Q: What is the target?

A: It is the chi subunit of DNA polymerase III from Litorivicinus lipolyticus. The site spans a helix face with mixed hydrophobic and basic side chains, plus nearby strands and loops.

Q: The target sequence is MAAKSRPVTNVRFYICAEPEWLDAAKFSVRLGRMLRRKGHRLLYWTPDVDHQTQLNELMWAYPADGFLPHRIDDNDPECGIDICAGTDWAGHHDVLINLTAQIPEPHARFAHLCEVVPGAATLLDNARDRWRHYNDRGHPLKRFETDNI

The starting design, a 72-residue minibinder, is MSKKQERLIRFIERAIEVLRKYVDDSELIDRIEKELLKKAREGGDVDDLLKILAQYYPYDLVDKVFEEVIEQ

The predicted pose of the binder on its target:
Amino acid sequence: MAAKSRPVTNVRFYICAEPEWLDAAKFSVRLGRMLRRKGHRLLYWTPDVDHQTQLNELMWAYPADGFLPHRIDDNDPECGIDICAGTDWAGHHDVLINLTAQIPEPHARFAHLCEVVPGAATLLDNARDRWRHYNDRGHPLKRFETDNI
Amino acid sequence: MSKKQERLIRFIERAIEVLRKYVDDSELIDRIEKELLKKAREGGDVDDLLKILAQYYPYDLVDKVFEEVIEQ
């Protein structure tokens, strides 16, 4: 392997049983809380501003076990969580949590890419295409069935 | 029983299996399992189950159980 010292983005697909974006978003918050406790810095990418707002509300919904301190559309690399609806990801290099159906470009900037996929048939087909895209580029890939958890 | 309930019951089984790896209180774990199963039968969701676990254990352990279940 010629490029052995340079990290390659590790890609993980989390396939939700339920077809709704909201269930995938709820899973992504649980995943993100775990990743934050492990010391990772997170960027969440949402399809649009309305989804960004919904995700923000989900993160605030658990005040008893602490907020996930986060910011919206901010490129501060010292912030633990940022939520964006756009593609200005400067300052983020650790974890991208993708809640869209789009390939994040340039995804190679991140150490880890978490593809969280609602279980709707068309979104599953799209996820298979994205899997092929990453596989063709030599990214390590893992797939998990979340059982809607 | 619905497919959603079946998935929740499988989550509980896996979560308890993982929890037993880290906690040596099988009597308490048995009681917790019964509580989780009751919540699932009542129509609870994963958030309800994680909240129950968090009443007994620190978030670090609950997150570790969650991680092992979802990445098994």

How do they meet?

A: Binder helix 1 lies by the target's E18, D147 and I149, and helix 3 by its R30 and Y62. Helix 4 runs along target F27, M34, R37 and K38 to R12 and Y14. All structures and effects on binding here come from computation rather than experiment. Each trial makes swaps in the binder and is compared with the reference, the best design so far.

Q: What does K51Q+F66L do?

A: It is predicted to bind better and becomes the reference. K51 has no stable contact, while Q51 grazes target A64 and D65. The smaller L66 rests against target M34, giving up the phenylalanine's contacts with F27, R30 and I149. This trial alone cannot apportion the gain.

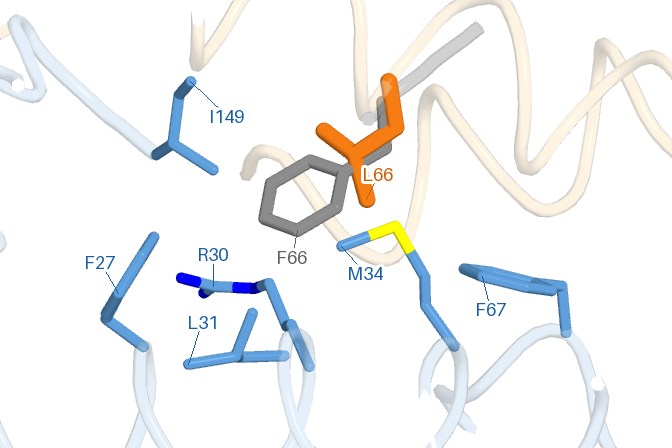
F66L near target F27, R30, M34 and I149, with the old side chain gray, the new one orange and target residues blue. These views use one predicted model apiece and draw its polar contacts as dashes; the text counts only contacts that most of the models share.

Q: And L66F?

A: Predicted binding improves, so this is the new reference. The ring trades target M34 for F27 and R30, probably covering that surface better than leucine does. Binder E71 also regains a hydrogen bond to target Y14 that the previous trial loses. Only K51Q now differs from the start, so it appears responsible for the earlier gain.

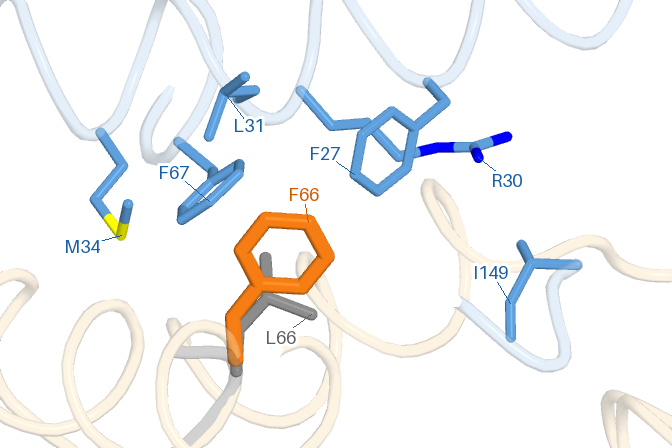
L66F with target F27, R30, L31 and M34.

Q: What about D47I+V62R?

A: The pair is predicted to bind far worse. D47 forms a salt bridge with target R30 and a hydrogen bond with target Y62, and isoleucine can make neither. Arginine puts a charge where binder V62 touches target F67. Either could hurt, and the variant has no reliable placement to inspect.

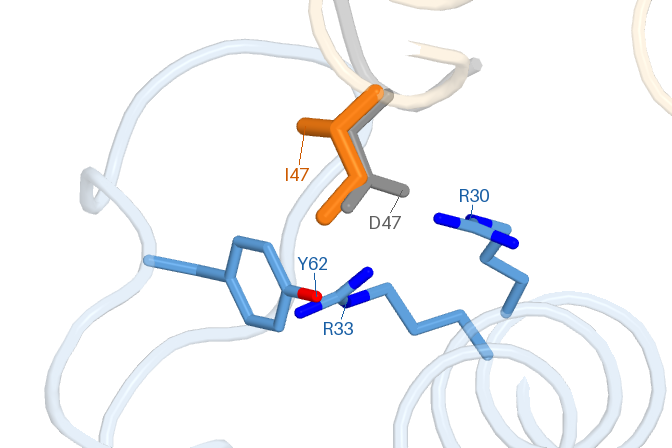
D47I overlaid on the earlier design's pose, by target R30, R33 and Y62.

Q: How does R14K+V46A fare?

A: It is predicted to bind better, and both swaps enter the reference. K14 keeps the arginine's salt bridge to target D147. A46 still touches target R30 but lets go of I149. Binder F66 picks up target L31, while binder L50 and Y59 lose contacts around target G66 and F67. These mixed changes do not clearly explain the gain.

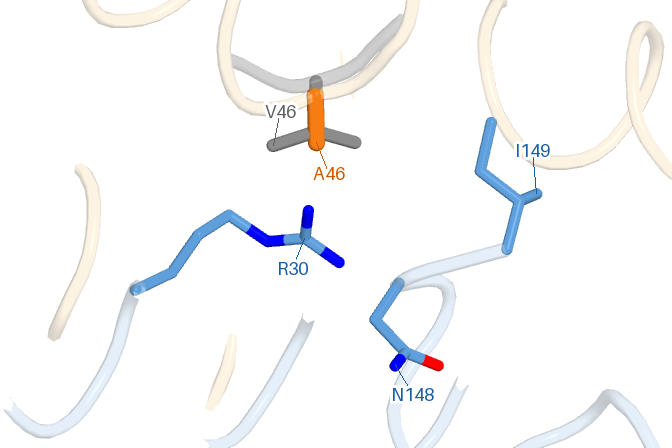
V46A beside target R30, N148 and I149.

Q: What happens with Y59R+E67Y?

A: Predicted binding is much worse. Y59 lies against target R37, so an arginine there could bring like charges together. Replacing E67, which rests on target M34, removes the carboxylate that pairs with K38. Both explanations are inferences, since the modelled complex is uncertain.

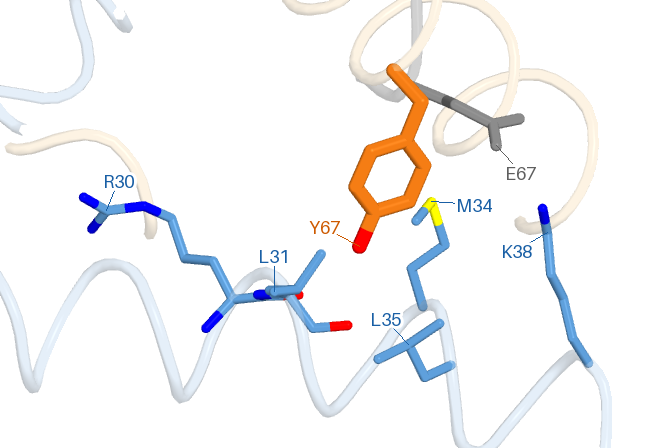
E67Y superimposed on the earlier design's pose, near target L31, M34 and K38.

Q: And F66Y?

A: This is predicted to bind far worse. In the reference, F66 nestles against target R30, L31 and M34. With tyrosine, the binder shifts position and residue 66 has no lasting contact. The added hydroxyl may be hard to accommodate in a spot that accepts nonpolar phenylalanine or leucine.

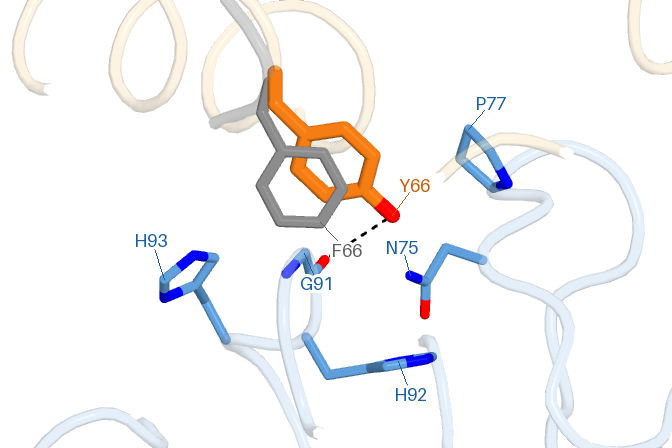
F66Y with the old binder laid onto the new pose, near target N75, P77, G91, H92 and H93.

Q: What does E67K do?

A: It is predicted to bind much worse. The glutamate's salt bridge to target K38 cannot survive the charge reversal, and no dependable arrangement emerges. Because this swap stands alone, it shows that position 67 matters, probably because two lysines would repel each other.

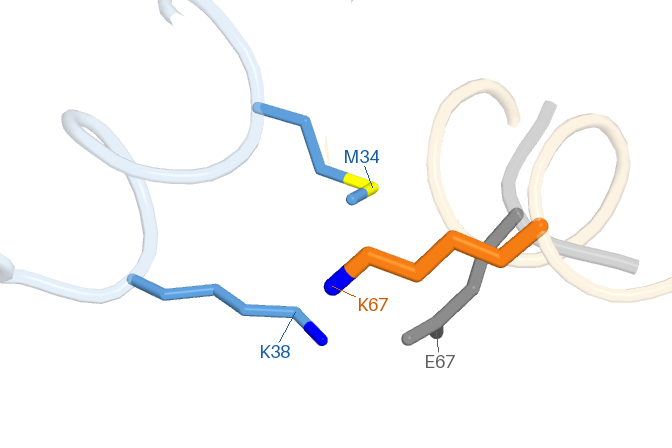
E67K placed on the earlier design's pose, beside target M34 and K38.

Q: How about R10A+Y59L?

A: The prediction is far worse binding. R10 only brushes target D147, though alanine also removes a positive charge near that acid. Leucine replaces the tyrosine lying against target R37 with a shorter, wholly nonpolar side chain. The variant's position is uncertain, and the old contacts do not readily explain so large a loss.

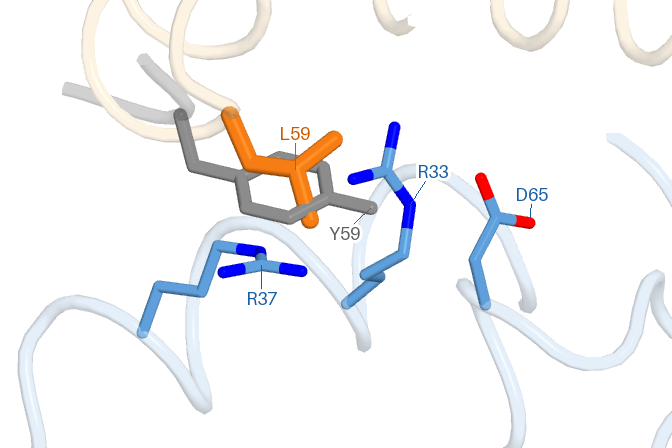
Y59L with target R33, R37 and D65.

Q: What comes of D63L+E67D?

A: Together they are predicted to bind far worse, without a trustworthy docking position. D63 and E67 both touch target M34, and they pair with R37 and K38 respectively. Leucine removes the first charge, while aspartate keeps the second on a shorter arm. Both salt bridges may suffer.

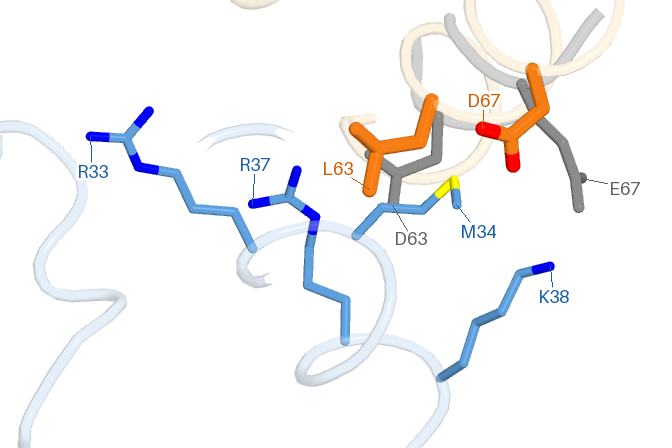
D63L and E67D overlaid on the earlier design's pose, by target M34, R37 and K38.

Q: And D47V?

A: Predicted binding gets much worse, and the binder's placement becomes unreliable. Valine is close to aspartate in size but cannot supply its salt bridge to target R30 or its hydrogen bond to target Y62. This single swap points to the carboxylate, and suggests that D47I could account for the earlier loss without V62R.

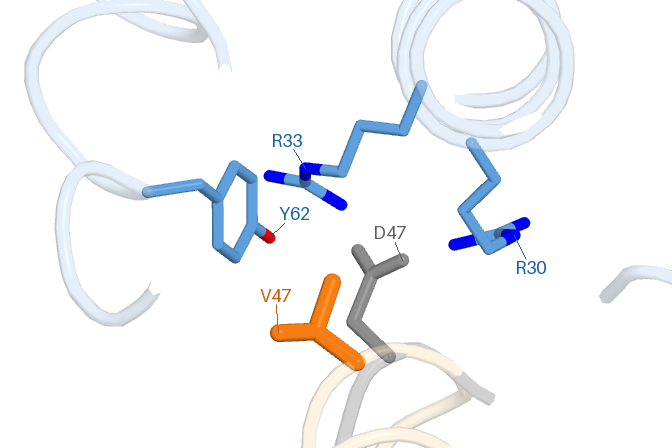
D47V set on the earlier design's pose, near target R30, R33 and Y62.

Q: What about A46E+E67D?

A: This pair is predicted to bind far worse. A46 sits against target R30, where glutamate would offer the opposite charge but might crowd a spot that takes alanine or valine. D67 may again fall short of target K38. With no credible modelled complex, neither idea can be checked.

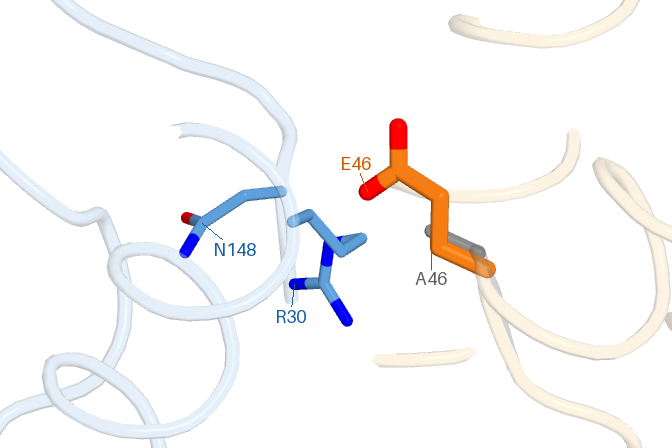
A46E superimposed on the earlier design's pose, beside target R30 and N148.

Q: How does E67D+I70A do?

A: Much worse binding is predicted, with no settled placement. Alanine removes most of the side chain that I70 lays against target F27, and aspartate shortens the reach toward target K38. E67D is common to three large losses, which makes it suspect, but each time it has a companion that could be responsible.

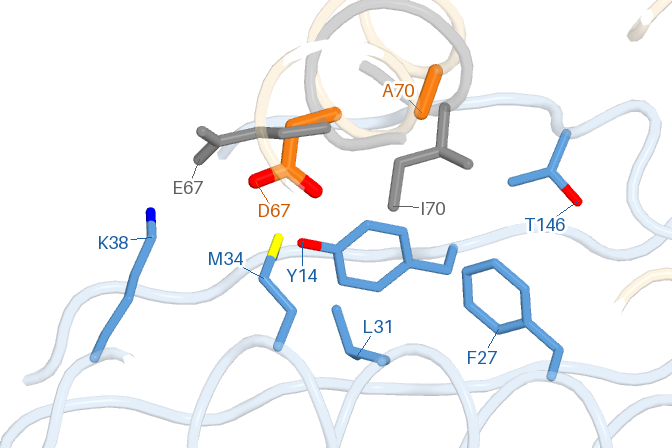
I70A and E67D on the earlier design's pose, with target Y14, F27, M34 and K38.

Q: What does Q51H+Y59Q do?

A: It is predicted to bind better and takes over as the reference. Q51 only skims target A64, whereas H51 forms a hydrogen bond with target D65. Q59 keeps the tyrosine's contact with target R37, so a ring is not required there. Binder F66 loses target L31. The new hydrogen bond is a plausible source of the gain, though neither swap appears alone.

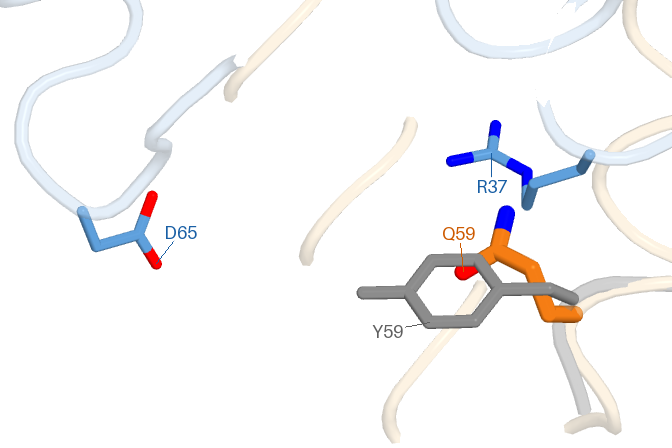
Y59Q next to target R37 and D65.

Q: And E71L?

A: The variant is predicted to bind far worse. E71 makes a salt bridge with target R12, hydrogen-bonds to Y14 and touches F144. Leucine instead lies against target Y14, L31 and M34, while binder I70 trades target Y14 for I149. The new hydrophobic contacts apparently cannot replace the polar ones that hold this end of helix 4.

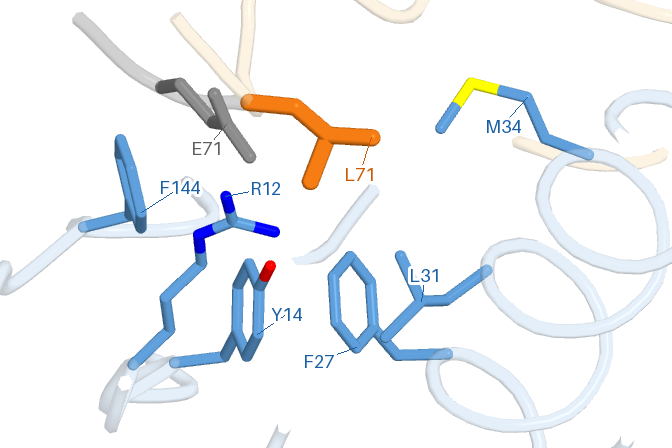
E71L among target R12, Y14, L31, M34 and F144.

Q: What happens with Q59L+I70V?

A: Predicted binding is far worse, and the complex is too uncertain to read. Leucine removes the polar amide beside target R37. Valine takes a carbon from I70, which touches target Y14 and F27, and might leave a gap. L59 features in an earlier loss too, but always in company.

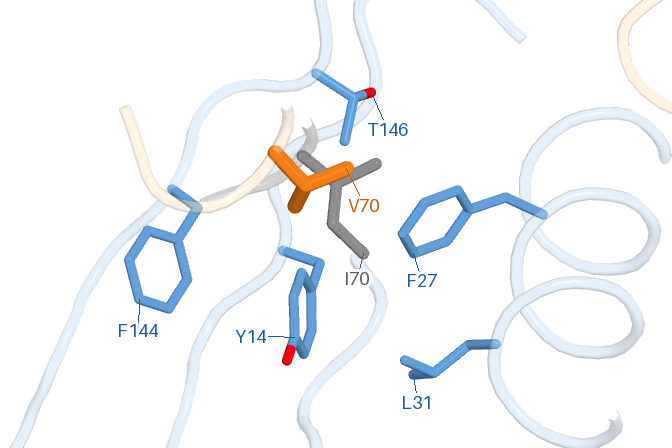
I70V laid onto the earlier design's pose, near target Y14, F27 and L31.

Q: How about R10E+I70V?

A: These are predicted to bind much worse, with no reliable placement. In the current reference, R10 forms a salt bridge with target D147, which glutamate would probably repel. V70 again offers less bulk to target Y14 and F27, but the accompanying charge reversal leaves its own cost unknown.

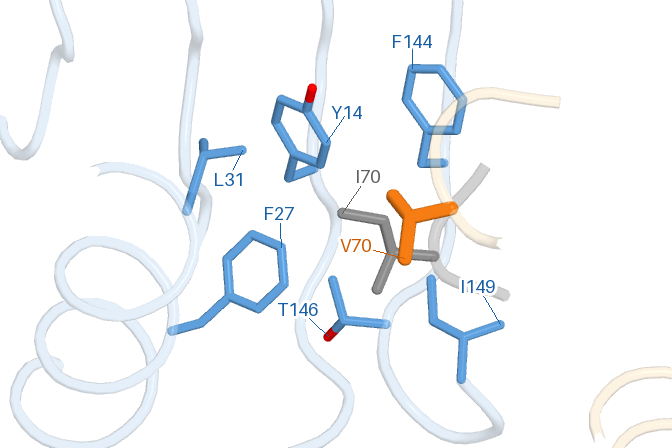
I70V with target Y14, F27, F144 and I149.

Q: What does K14H do?

A: It is predicted to bind about the same, so the reference keeps K14. A hydrogen bond to target D147 replaces the salt bridge. This position seems to accept several side chains able to donate a hydrogen bond to that acid.

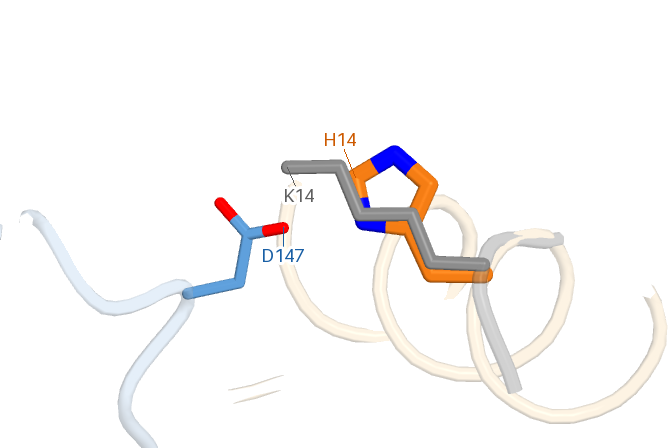
K14H beside target D147.

Q: Which design comes out best overall?

A: The reference reached with Q51H+Y59Q, which differs from the start by R14K+V46A+K51H+Y59Q. It is predicted to bind far better than the start, and its interface is modelled with confidence.

Its sequence is MSKKQERLIRFIEKAIEVLRKYVDDSELIDRIEKELLKKAREGGDADDLLHILAQYYPQDLVDKVFEEVIEQ

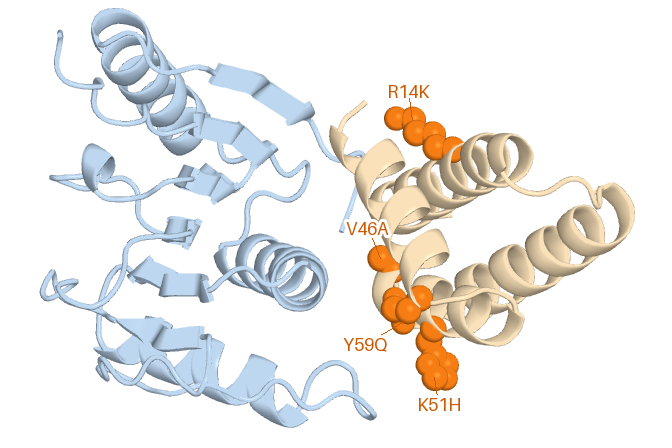
The whole final complex, with the target pale blue, the binder pale orange and side chains that differ from the start as orange spheres.

Q: So what does this target want from a binder?

A: The predictions favor acids facing the target's basic residues: binder D47 at target R30 and Y62, E67 at K38, and E71 at R12 and Y14. Single swaps support each of these, while the case for binder D63 at target R37 rests on a paired swap. Among these acids they favor nonpolar side chains, with phenylalanine at binder position 66 and, less certainly, isoleucine at 70.

On helix 1, the modelled interface matches basic binder residues to target acids, R7 to E18 and R10 and K14 to D147, with histidine also accepted at 14. The best design adds a small residue at 46, a hydrogen-bonding one at 51 and a neutral polar one at 59, all gained in paired swaps.

The predictions argue against hydrophobic replacements for binder D47 or E71, a positive charge at 67 and tyrosine at 66. Shortening E67 or I70, removing the positive charge at 10, and placing glutamate at 46 or leucine or arginine at 59 also look risky, though that evidence comes only from combinations.